# Editing a nanobody against Kordia outer membrane porin F

The starting design is a 116-residue nanobody set against helices, strands and a loop of outer membrane porin F from Kordia. All structures and outcomes here are computed predictions, untested by experiment.

Target sequence, possibly a single domain: MKKLNFILILSCFFFVGKVFSQDHSEKIDALAEQLKFKSSISLELKKESVDVLDTIANILKTTSYTYNIESHSGMRGKSSDNLIKTQKRAIIIKKALVKRGINPSRLNTVGFGETSPKTSMPNTRGRSWNERIELIKKE

Starting nanobody: QVQLQESGGGLVQAGGSLRLSCAASGNIFSNDLVGWYRQAPGKEREFVAGIVRTRTLYADSVKGRFTISRDNAKNTVYLQMNSLKPEDTAVYYCAAYLSDELDPYWGQGTQVTVSS

Modelled complex:
Amino acid sequence: MKKLNFILILSCFFFVGKVFSQDHSEKIDALAEQLKFKSSISLELKKESVDVLDTIANILKTTSYTYNIESHSGMRGKSSDNLIKTQKRAIIIKKALVKRGINPSRLNTVGFGETSPKTSMPNTRGRSWNERIELIKKE
Amino acid sequence: QVQLQESGGGLVQAGGSLRLSCAASGNIFSNDLVGWYRQAPGKEREFVAGIVRTRTLYADSVKGRFTISRDNAKNTVYLQMNSLKPEDTAVYYCAAYLSDELDPYWGQGTQVTVSS
């Protein structure tokens, strides 16, 4: 066999190995972006987030990885209120996943308030992107 | 289940410095939010500074004068207060927002008095 064929086989093997790791990070990232609270100040999840949480929990049950639940806000209101709000929102997500059967020792919460923005755009779209929940796998 | 104890308060002349400590009896992790608040006589409790992981936040009135820091190995959070003003006179409280708990733990407070 030519050396080129061996490189292609190894490359395929490498990609197959990644798929079988089953950490599902890209799928979890996409699902977490759908988690929404009823308003910028609310601690209540939108109804649509219930099904999203079910799906996330089912994925998490297939592995034993630990995650940080990271909550972020835009810059509206008091910055100190945003720290507290985001911490509480992260806890609410954790409690919802624990209710769905996830061991609480696998879930850490952190609220960043406005201190870790995804974008610096000072418009409504930029502020909306900064209002988010992320699930970050811990190494 | 966590007890917080502030220390390092006292009387200082304007322009002076103090370092406050908030020691925890239980574990406080880098993901936990720890904040300093203060309450002057006849006023509402107000936010001073907060830390979560490496991120810090300051009230506008203390920016550039106060520095919050954390030593996770000692379960202790510090507030370095420089260029103190009489309006910084208050009881200073630390608060910890832990994972799984919606309500914070509060310390007993330490008095800071800045004389002119």

Numbering is sequential along each chain, not by an antibody scheme. In CDR2, binder V52, R53 and R55 gather around target F112, and R53 forms a salt bridge with target E70. Binder L33, L57 and framework F47 cover target S79, S80 and L83. In CDR3, binder Y97 and L102 rest against target I84, K88 and I91, while binder S99 and D100 make polar contacts around target K94. Each design is made from the best so far, called the template.

## L33→A + V52→R + L102→F

Predicted binding with L33→A + V52→R + L102→F worsens sharply. The design has no reliable placement, so its new contacts are unknown. Alanine probably falls short of target L83, and arginine may crowd target F112, where valine fitted. No single edit can be blamed, and none is kept.

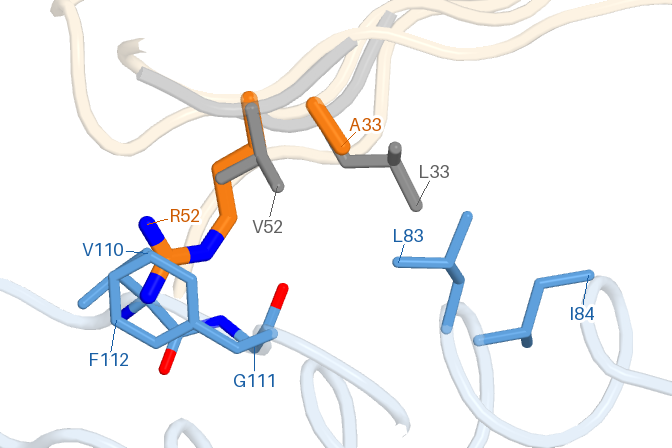
V52→R and L33→A overlaid on the template's pose near target L83, V110 and F112, with old side chains gray, new ones orange and target residues blue. Throughout, dashed lines are the polar contacts of just the one model drawn; the description keeps to bonds found in a majority of the models.

## R53→G + L57→M

R53→G + L57→M makes the binder's modelled hold far looser, leaving no dependable pose. Glycine cannot replace arginine's salt bridge to target E70 or its contact with target F112. That seems a likelier cause than methionine, which stays hydrophobic like the leucine beside target L83. The template stands.

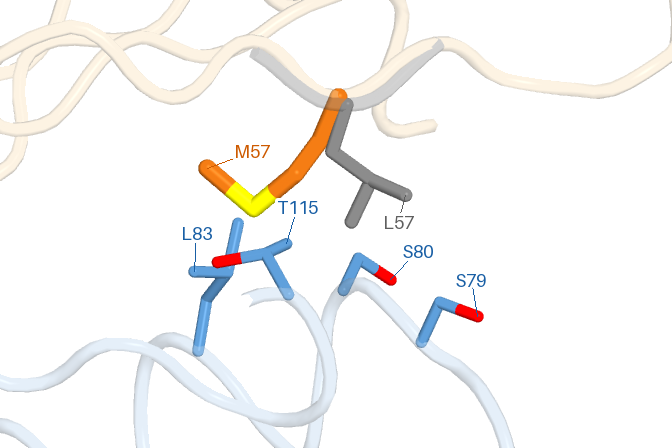
L57→M overlaid on the template's pose beside target S79, S80, L83 and T115.

## R55→H + L57→E + S99→N

Relative to the template, R55→H + L57→E + S99→N does essentially nothing to predicted binding. Binder H55 keeps most of arginine's contacts, losing the hydrogen bond to target S116. Binder E57 gains one to target S79 but lies near the like-charged target E114. Binder N99 loses serine's bonds to target K94 and T109. Gains and losses may cancel, and the edits are dropped.

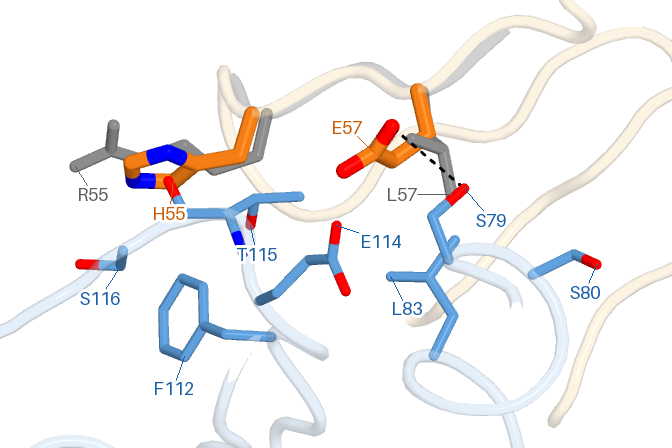
R55→H and L57→E among target S79, L83, F112, E114, T115 and S116.

## R53→D + S99→A

With R53→D + S99→A in place, computed binding is much weaker than for the template, which stays. No trustworthy pose emerges. Aspartate would face target E70 with a like charge, plausibly turning attraction into repulsion, and alanine removes the hydroxyl from a residue that bonded to target K94 and T109.

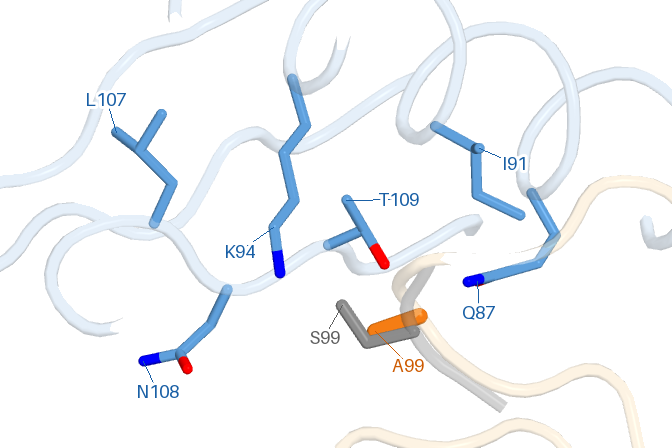
S99→A near target Q87, K94, N108 and T109.

## L98→N + L102→F

For L98→N + L102→F, predicted binding is higher. Binder L98 only grazed target Q87 and I91, whereas N98 hydrogen-bonds through its backbone to Q87. Binder F102 retains target K88 and I91 and also reaches I92, suggesting that the ring covers more of the helix's nonpolar surface. Elsewhere, binder F47 gains target L83, while binder R55 loses its bond to the target T115 backbone. Both edits enter the template and share the credit.

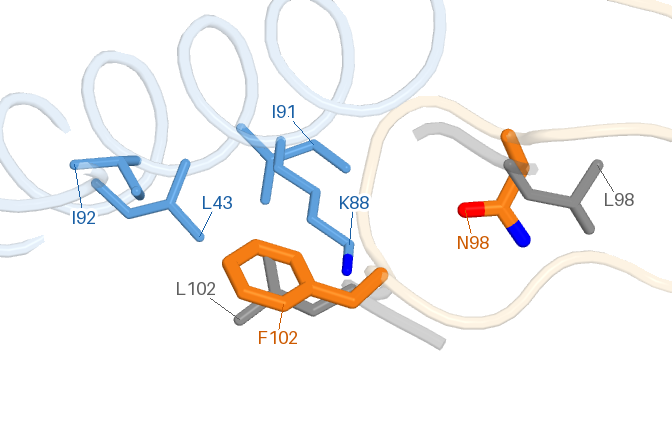
L98→N and L102→F with target L43, K88, I91 and I92.

## F29→N + V34→M + F102→L

The thing to know about F29→N + V34→M + F102→L is that it leaves the modelled interaction about as strong. Binder positions 29 and 34 have no lasting target contact before or after, and L102 gives up target I92. The ring therefore looks dispensable with binder N98 present, although the other edits could mask a cost. The template keeps F102 and takes neither CDR1 edit.

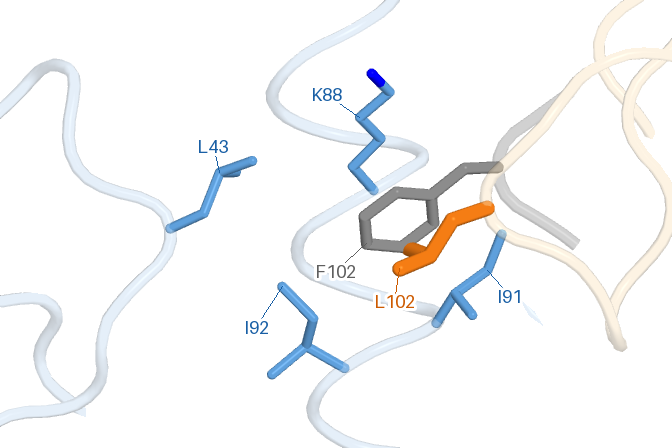
F102→L beside target L43, K88, I91 and I92.

## L57→K + F102→L

Binding with L57→K + F102→L is predicted to worsen greatly, and the binder's placement becomes uncertain. Leucine at binder position 102 was just tolerated, so suspicion falls on lysine, whose long, positive side chain may suit the patch at target S79 and L83 poorly. Neither edit is kept.

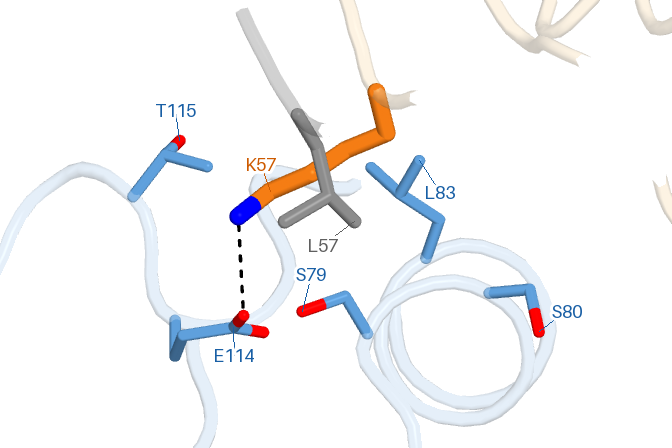
L57→K near target S79, L83, E114 and T115.

## R53→L + L57→I

R53→L + L57→I makes the computed hold looser. Binder L53 touches target V110 and F112 but cannot pair with target E70. Binder I57 preserves leucine's contacts with target S79 and L83, so the missing salt bridge is the likelier cost. The template is unchanged.

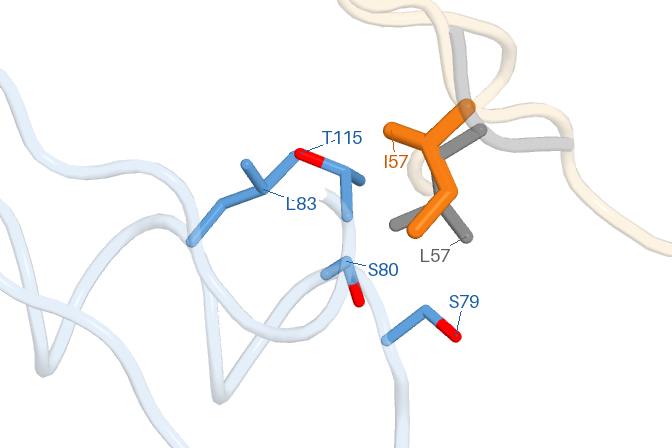
L57→I beside target S79, S80, L83 and T115.

## S99→R + D100→N

S99→R + D100→N makes essentially no difference to predicted binding. Binder R99 keeps its own backbone bond to target T109 and trades serine's other bond there for one to target N108. Binder N100 meets target K94 with a hydrogen bond in place of a salt bridge. A new salt bridge from binder E101 to target K95 may compensate. The template stays.

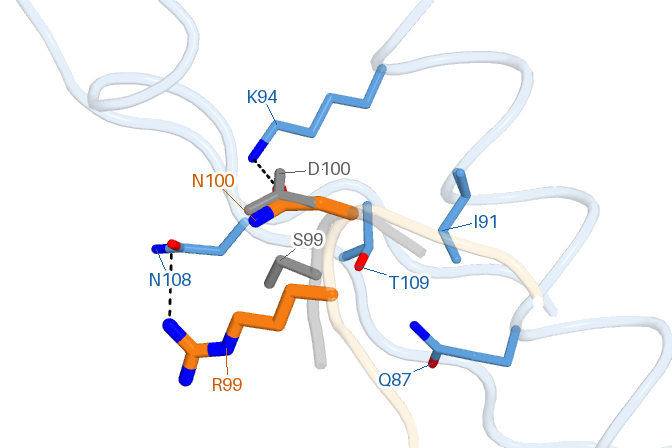
S99→R and D100→N near target Q87, K94, N108 and T109.

## V52→N + L57→I + S99→R

With V52→N + L57→I + S99→R in place, expected binding is far weaker than for the template, and no convincing pose is found. Binder I57 and R99 have each appeared in designs that held a pose. This points, without proof, to polar asparagine replacing valine against the ring of target F112. The edits are discarded.

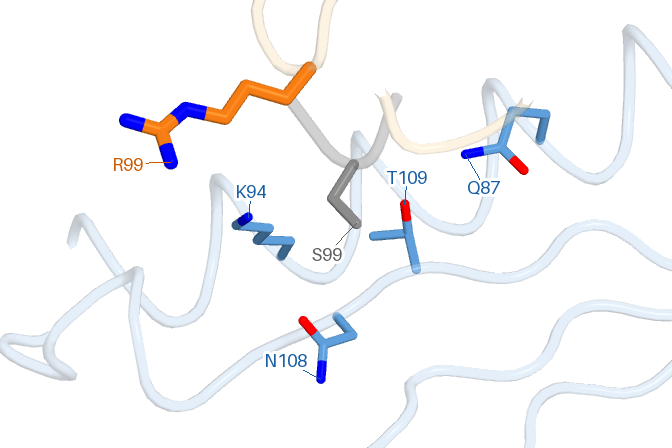
S99→R beside target Q87, K94, N108 and T109.

## L57→D + E101→D

For L57→D + E101→D, predicted binding is steady. Binder D57 hydrogen-bonds to target S79 and still touches L83, much as glutamate did, so this position apparently need not be hydrophobic. Either acid at binder position 101 only brushes target I91. The template is retained.

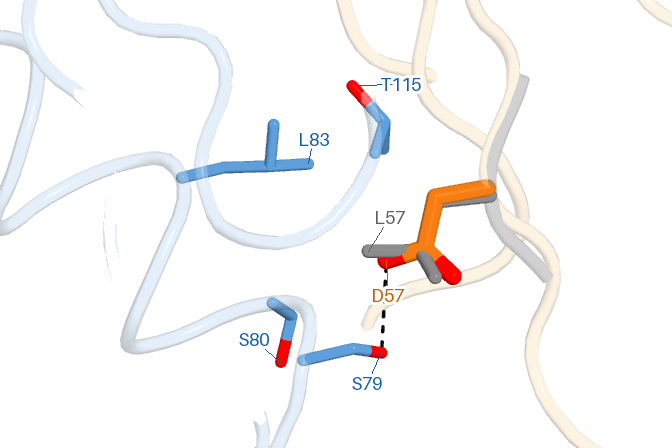
L57→D near target S79, S80, L83 and T115.

## R53→G + N98→L + F102→L

The point about R53→G + N98→L + F102→L is that it greatly weakens the predicted interaction, leaving no reliable pose. The CDR3 reversions undo the edits that reached target Q87 and I92. What remains is the starting nanobody with only R53→G, which strengthens the case that arginine's contacts with target E70 and F112 matter. Nothing carries forward.

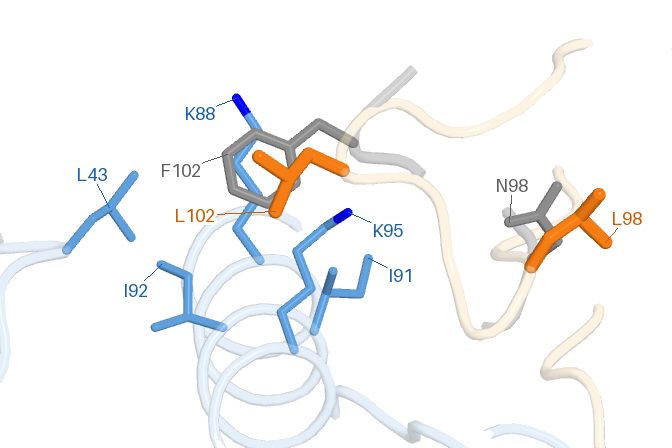
N98→L and F102→L with target K88, I91, I92 and K95.

## R55→N + Y97→W + S99→N

Modelled binding with R55→N + Y97→W + S99→N improves. Binder N55 lets go of target S116 but stays against F112 and hydrogen-bonds to the side chain and backbone of target T115. Binder W97 covers target I84 and Q87, as tyrosine did. Binder N99 keeps serine's backbone-mediated bonds to target T109 and adds bonds to the side chains of target N108 and T109.

Short amides can both donate and accept hydrogen bonds, which may suit these polar patches. Yet binder N99 made no lasting contact in an earlier design, so its role seems to depend on its neighbours. All three edits enter the template, with no one of them isolated as the cause.

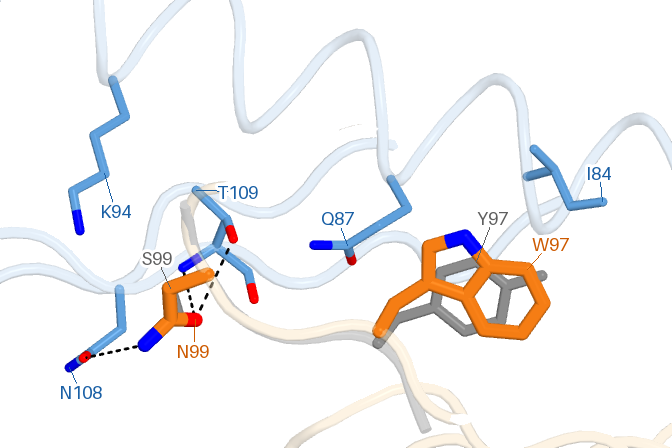
Y97→W and S99→N among target I84, Q87, K94, N108 and T109.

## L33→W + N55→Y + N99→V

L33→W + N55→Y + N99→V leaves the predicted hold much looser and the pose unresolved. Tryptophan may be too large for leucine's place against target L83. The other edits remove the amides that bonded to target T115, N108 and T109. Any of these could contribute, and all are dropped.

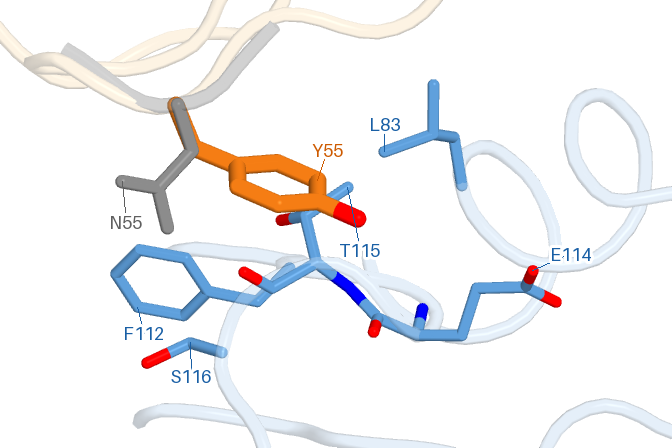
N55→Y overlaid on the template's pose near target F112, E114, T115 and S116.

## V52→I + L57→F

Relative to the template, V52→I + L57→F greatly reduces computed binding. The binder shifts: its residue 52 moves from target F112 to V110, and its residue 57 leaves target S79 and L83 for F112. Binder R53 loses target F112, and binder N55 loses much of its contact with target T115. Added bulk seems to displace CDR2 even though both edits are hydrophobic. The template stands.

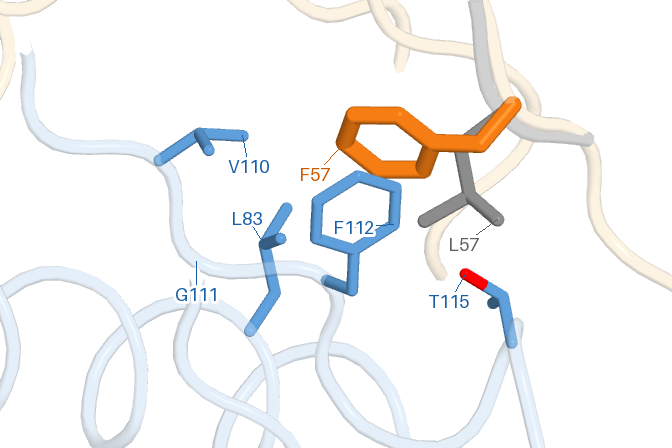
L57→F with the old binder overlaid on the new pose, near target L83, V110, F112 and T115.

## D32→E + R53→L + L57→I

With D32→E + R53→L + L57→I in place, predicted binding is weaker than for the template. Binder E32 loses aspartate's marginal contact with target T109, while binder I57 adds target T115. Binder L53 again meets target V110 and F112 without the salt bridge to E70, which is probably the main loss. The edits are not kept.

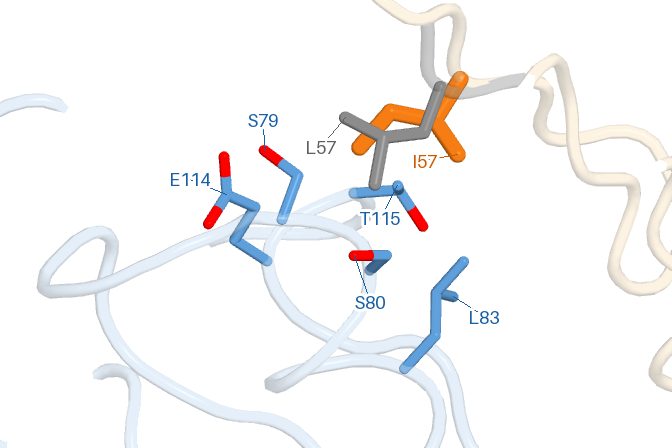
L57→I beside target S79, L83, E114 and T115.

## R55→N + Y97→W + L98→N + S99→N + L102→F

The best design carries these five edits. It is predicted to bind far better than the start, with a confidently modelled interface.

Final nanobody: QVQLQESGGGLVQAGGSLRLSCAASGNIFSNDLVGWYRQAPGKEREFVAGIVRTNTLYADSVKGRFTISRDNAKNTVYLQMNSLKPEDTAVYYCAAWNNDEFDPYWGQGTQVTVSS

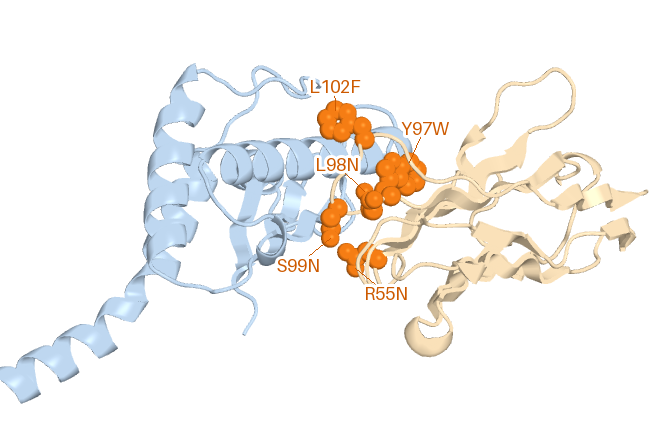
The whole final complex, with the target pale blue, the binder pale orange and side chains that differ from the start as orange spheres.

The predictions favor valine at binder position 52 against target F112, with arginine at binder position 53 pairing with target E70. Binder L33, F47 and L57 cover target L83, though designs with an acid at binder position 57 fare about as well.

They also favor, in combination, short amides at binder positions 55 and 99 for target T115, N108 and T109, and binder N98 with its backbone bond to target Q87. Aromatic rings at binder positions 97 and 102 lie along the target helix from I84 to I92. The ring at 102 and the salt bridge from binder D100 to target K94 both appear replaceable.

The changes to avoid, judging from predictions for combined edits, are replacing binder R53, making position 52 polar or larger, putting lysine or phenylalanine at 57, and greatly changing the size of residue 33.